Client: A methionine, met by both helices of my minibinder, stands out in this site on a DUF4355 domain-containing protein from the Staphylococcus intermedius group.

The target is: VNERVNEEMARRTKEMRQQIQDELTEKQKEADKLRKMNAEQKHQYELEKAEKERDDYKQQLESYKMRQEAMAMFNDAGMQAPESLLNMVVQDTAEATKEAVDSLVSMVKQDVQTRI

The starting binder is: SSGGGSGSESKRRQRRIFSNFIRNFRFAIRDLEEKIAAAEDDDSEETRKNRQALRFFRQLLEIAQRRRAAV

In silico complex, binder last:
């Protein structure tokens, strides 16, 4: 009875020790990274991070604007663009997305003009 | 004479753009047709939206085919 309890406690202690070791290893890696970075390097890191976040938000906003503009242009031509078309024209860059949207809108407008 | 080469390359690029549109529209049409055929409820909001999208892509496909032929 006491031997079984001691064996169970030993197993649980070993599992807990491993979990603590894993957490300490992760914190050690973080502390080492921060320790190697001086104040100038931390400022540069945060600046680059903020610039990436700004660029991401800007790209998302431009993509949203392009989808809304394409939707409005199709509506003006008497066509209601489904969401799957809007997803199809969204590319990796705002320039590629704009080119795809302009090509589609121009294609539709020219066809409508020739039918009149 | 150098203008002649530029004009031919521009037409080839424009045909490729329309061909890419045609391919993408055909994929979307096939995907929508499969979704509509697999639908358990013909009157669901999802199926209605899929049918509207299908009509829209079929119109775009016809337009793209006409535009490519005119290049």

How do they fit together?

Consultant: Every structure and binding effect here is a computed prediction, with none measured at the bench. That methionine, M107, forms a hydrophobic patch with the target's L85, M88 and L104. A loop from M79 to P82 borders it, as do the polar Q110, D111 and R115. The binder presents F18, F21 and F25 from its first helix, and F56, F57, L60 and I63 from its second, where R66 and R67 meet the polar edge.

Client: What does F21V/F56V do to the binder?

Consultant: It is computed to be unfavorable. F21 rests on the target's S103 and L104, while V21 finds no lasting partner. F56 covers the target's loop, F74 and L85, while V56 reaches only P82. Valine seems too short, though either substitution could be responsible.

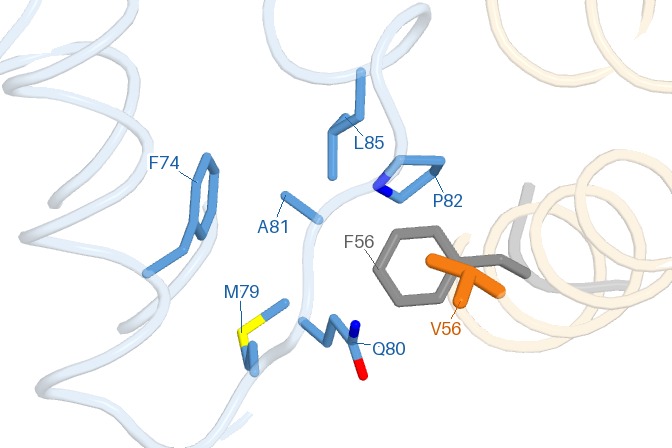
Binder F56V, with the old side chain gray, the new one orange, and target F74, M79 to P82 and L85 blue. In every panel, a dashed line is a polar contact in that particular model; the text follows the consensus of the predictions, so the two can differ.

Client: And Q14L/F56G?

Consultant: The modelled interface deteriorates. Position 14, in the first helix, has no steady contact either way. G56 gives up the loop and only grazes target R115 as the binder shifts. New contacts, including a salt bridge from binder R13 to target E99, apparently cannot offset the packing lost around target P82 and L85.

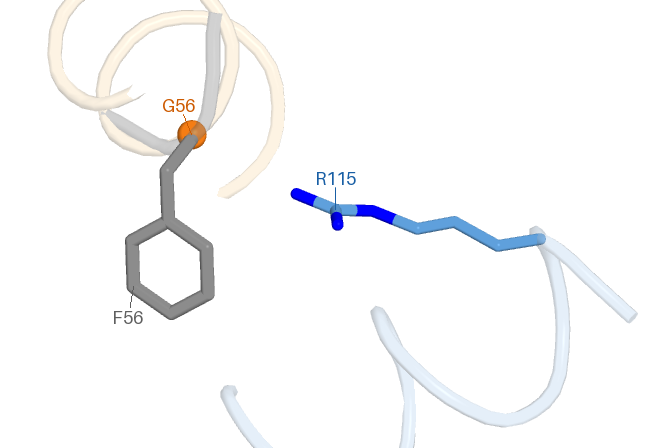
F56G near target R115, with the old binder laid onto the new pose.

Client: How does R67K fare?

Consultant: It is a predicted loss. R67 lies against the target's M107 and Q110 and hydrogen-bonds to Q110. The lysine mutant cannot be placed reliably, so I can only infer that positive charge alone is not enough here.

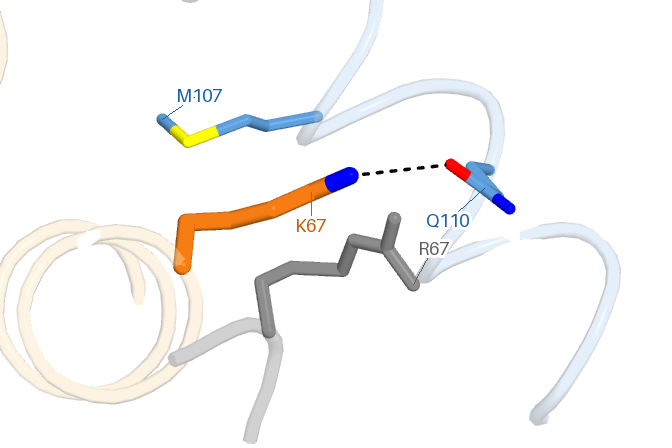
R67K beside target M107 and Q110.

Client: What about F25Y?

Consultant: That is predicted to be strongly deleterious. F25 nestles against target M88 and L104, and no dependable arrangement emerges with tyrosine. Its hydroxyl may be costly to bury among these nonpolar side chains.

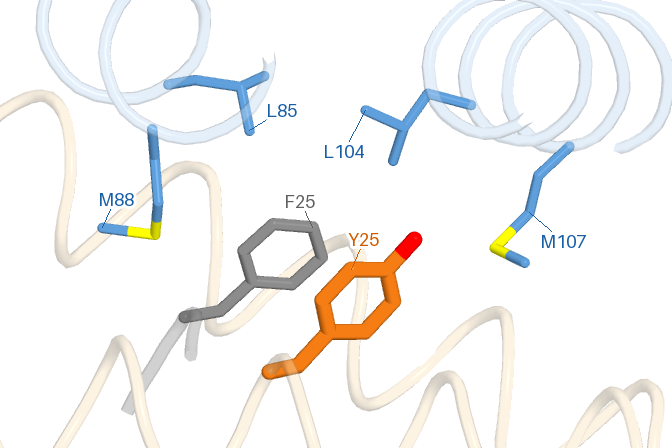
F25Y with target L85, M88, L104 and M107.

Client: And F25L/L60V?

Consultant: The modelled interface deteriorates sharply. The ring against target M88 and L104 goes, and the side chain against target L85 shortens. The new contacts are uncertain, but shrinking both residues plausibly leaves the core underfilled.

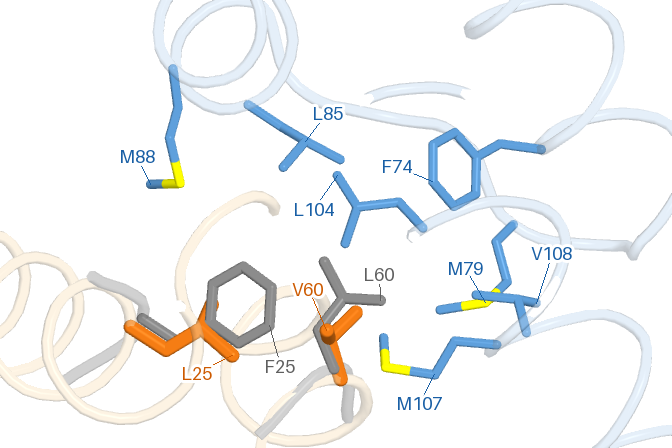
F25L/L60V laid onto the earlier pose, with target residues including L85, M88 and L104.

Client: What happens with F25W?

Consultant: It is predicted to be neutral, so the start remains the running best. W25 keeps target M88 and L104 and adds L85 and M107. Other contacts are traded: binder F21 gains target V89 but loses S103, and binder F56 loses target M79. There seems to be room for a larger ring, with no net benefit.

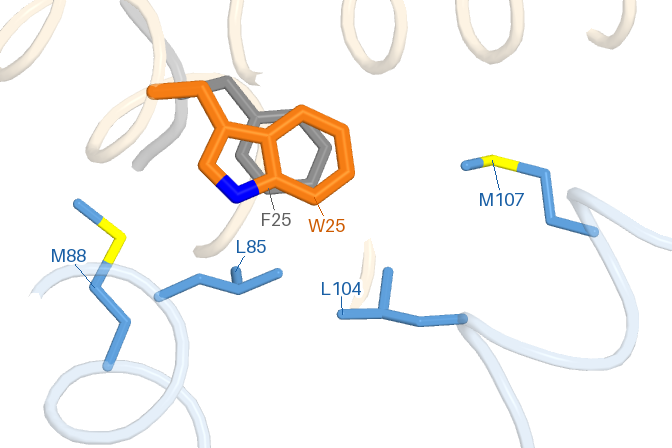
F25W among target L85, M88, L104 and M107.

Client: How about F21L/F25L?

Consultant: A large predicted loss. Both phenylalanines lean on target L104, and the double mutant has no trustworthy pose. Leucine is still hydrophobic, so ring size or shape probably matters at one or both positions.

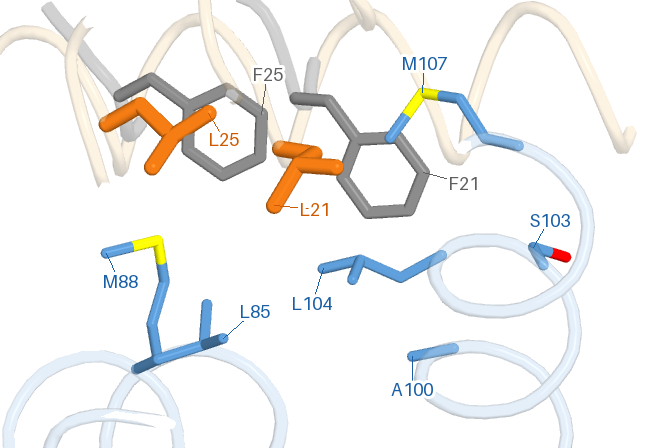
F21L/F25L with target residues including M88, S103 and L104.

Client: And R66K?

Consultant: It is computed to be unfavorable. R66 forms a salt bridge with target D111, close to the like-charged R115. Lysine might reach D111 less well, but its placement is too uncertain to tell.

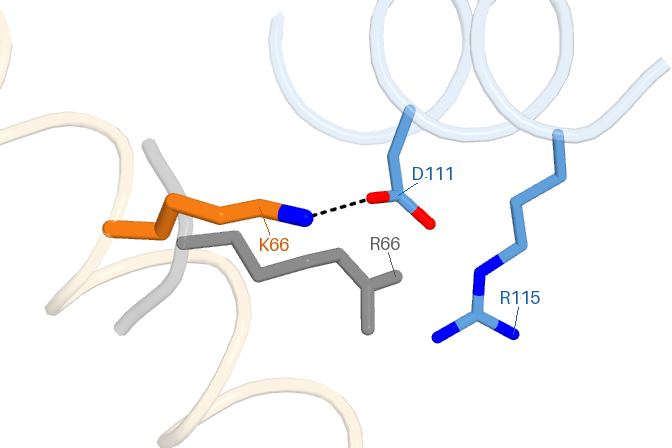
R66K beside target D111 and R115.

Client: What does F25W/F57L give?

Consultant: A predicted loss. Originally F25 meets target M88 and L104, and F57 spans P82, S84, L85 and M88; the mutant's contacts are unresolved. Since F25W alone is neutral, suspicion falls on F57L, at least in this pairing.

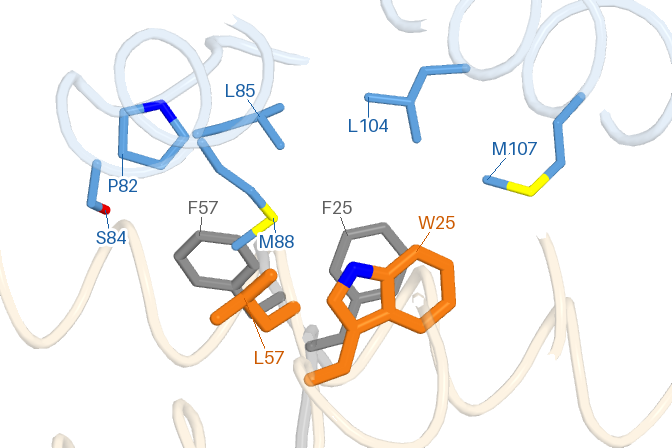
F25W/F57L laid onto the earlier pose, with target residues including P82, L85, M88 and L104.

Client: And A53G/F57L?

Consultant: This mutant is predicted to be deleterious. A53 and F57 both touch target P82, and no clear pose survives their replacement. Glycine may loosen the second helix and leucine may cover less surface, but their effects cannot be separated.

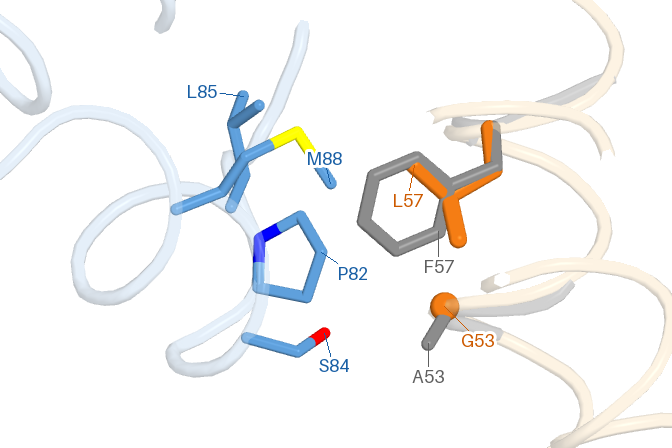
A53G/F57L laid onto the earlier pose, with target P82, S84, L85 and M88.

Client: What about R67Q?

Consultant: The modelled interface improves, and this becomes the running best. Q67 keeps arginine's packing against target M107 and Q110, adds D111, and moves its hydrogen bond from Q110 to D111. The shorter, neutral amide seems to fit this edge better.

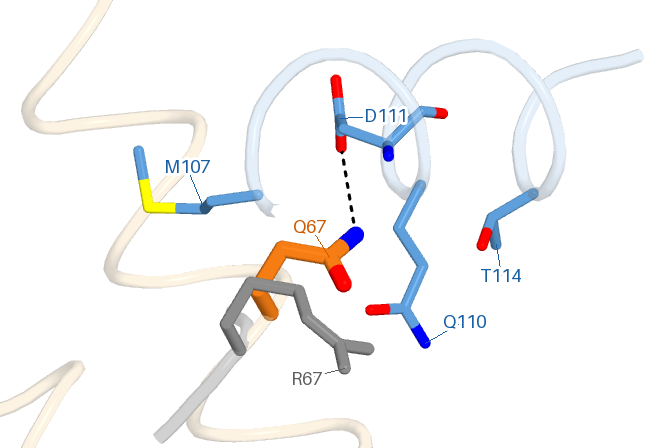
R67Q with target M107, Q110, D111 and T114.

Client: With Q67 carried forward, how does F21I fare?

Consultant: It is computed to be unfavorable. F21 here covers target S103, L104 and M107, whereas isoleucine retains only L104. Binder Q67 also loses its hydrogen bond to target D111, suggesting that the ring helps seat the other helix too.

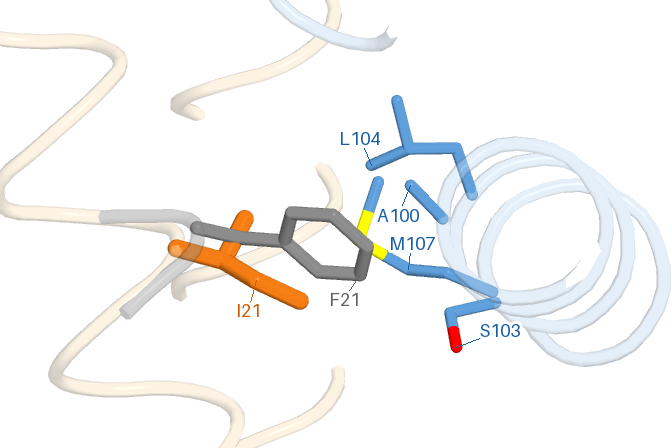
F21I with target A100, S103, L104 and M107.

Client: And F56Q?

Consultant: It is predicted to be neutral and is not kept. F56 lies on target M79, P82 and L85. Glutamine holds on to P82 and hydrogen-bonds to the backbone of Q80, which may repay the lost packing. Loops often leave backbone groups free for such partners.

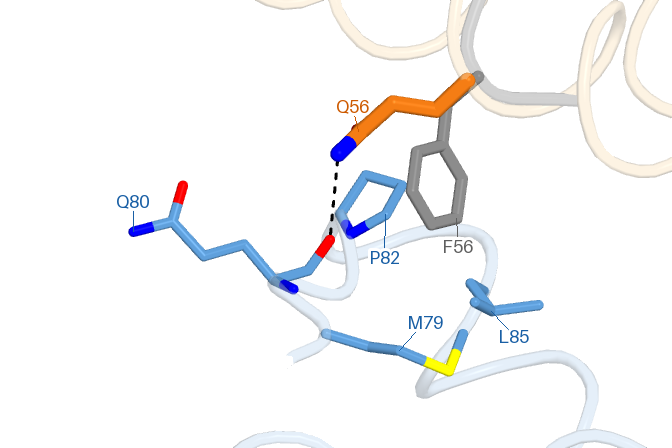
F56Q with target M79, Q80, P82 and L85.

Client: What does F57N do?

Consultant: The modelled interface deteriorates greatly. F57 sits against target S84, L85 and M88, and with asparagine the binder has no convincing placement. A small polar amide is probably a poor match for that largely nonpolar surface.

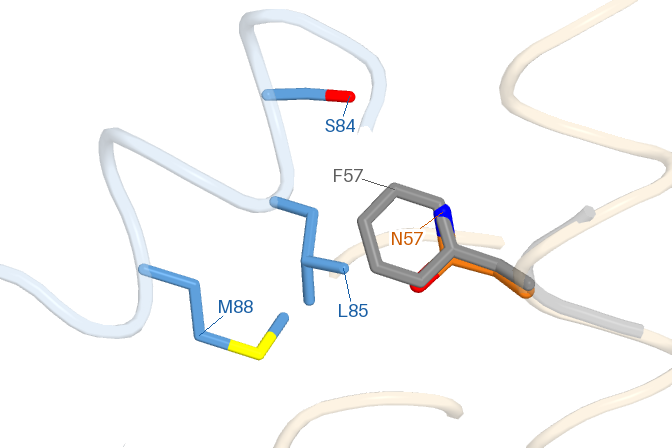
F57N laid onto the earlier pose, with target S84, L85 and M88.

Client: How about A28N/L32H?

Consultant: A predicted gain, and both first-helix substitutions enter the running best. A28 only brushes target M88, and N28 does little more with S84 and M88. L32 has no stable contact, but H32 hydrogen-bonds to target S84. Meanwhile, target M88 gains binder F21 and loses F57. The new hydrogen bond is a plausible cause, though neither substitution appears alone.

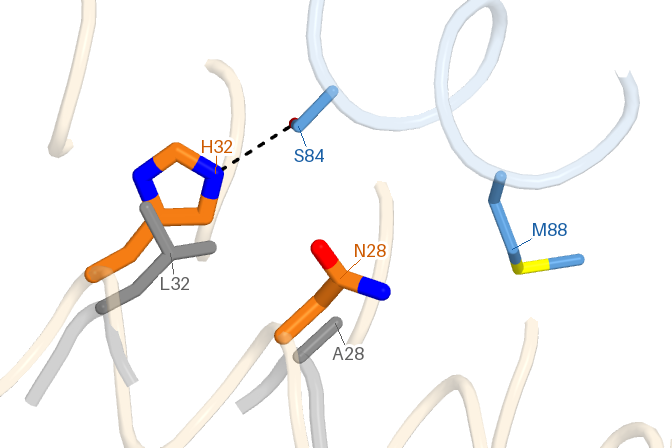
A28N/L32H beside target S84 and M88.

Client: And F25Y/N28L?

Consultant: It is computed to be highly unfavorable. F25 presses on target M88, L104 and M107, while N28 is peripheral; neither replacement can be located with confidence. The result echoes F25Y alone, although L28 may contribute.

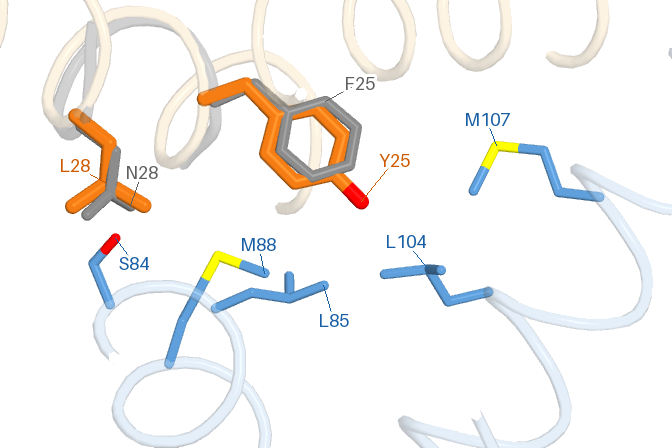
F25Y/N28L with target S84, L85, M88, L104 and M107.

Client: What happens with F56W/A70L?

Consultant: The pair is predicted to be beneficial and joins the running best. W56 keeps phenylalanine's contacts with target M79, A81, P82 and L85 and adds Q80. Near the binder's C-terminus, L70 reaches target T114, where alanine has no steady contact. Broader packing at either end could explain the gain.

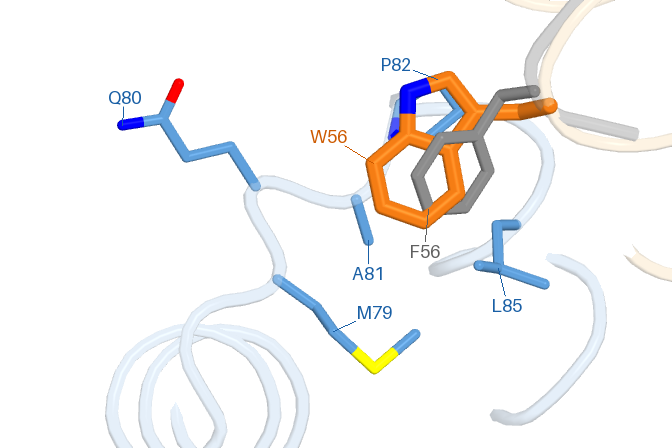
F56W with target M79 to P82 and L85.

Client: And F21L/Q67R?

Consultant: That is a predicted loss. F21 packs against target M88, S103 and L104, but leucine merely skims M88 and M107. R67 keeps glutamine's packing partners while trading the hydrogen bond to target D111 for bonds to Q110 and T114. Earlier mutants suggest that both substitutions could hurt.

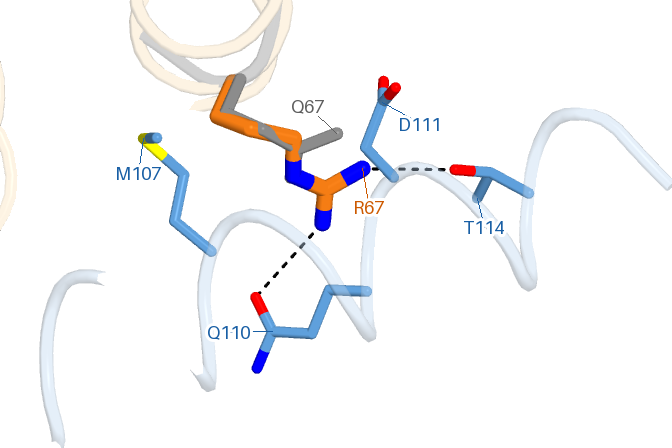
Q67R with target M107, Q110, D111 and T114.

Client: Which design comes out best overall?

Consultant: The one carrying A28N/L32H/F56W/R67Q/A70L, a large predicted gain over the start, with a confidently modelled interface.

Its sequence is: SSGGGSGSESKRRQRRIFSNFIRNFRFNIRDHEEKIAAAEDDDSEETRKNRQALRWFRQLLEIAQRQRALV

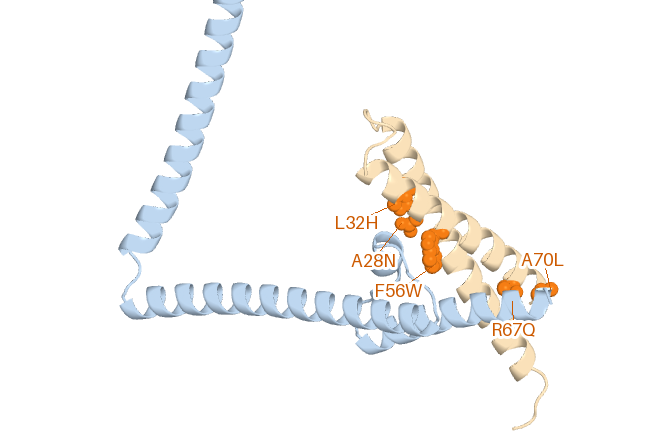
The whole final complex, with the target pale blue, the binder pale orange and the side chains that differ from the start as orange spheres.

Client: So what does this target want from a binder?

Consultant: The predictions favor an aromatic core, with binder F21, F25 and F57 over target L85, M88, L104 and M107, supported by F18, L60 and I63. Position 25 also tolerates tryptophan. Position 56 seems to need enough reach to engage the target's loop, through a ring or glutamine's hydrogen bond.

Around that core, they favor binder R66 and Q67 facing target D111. The best design also sets H32 by target S84 and L70 against T114, though each arrives with a second substitution. They argue against smaller aliphatic residues in place of the core rings, tyrosine at 25, asparagine at 57 and lysine at 66 or 67, and probably against valine or glycine at 56.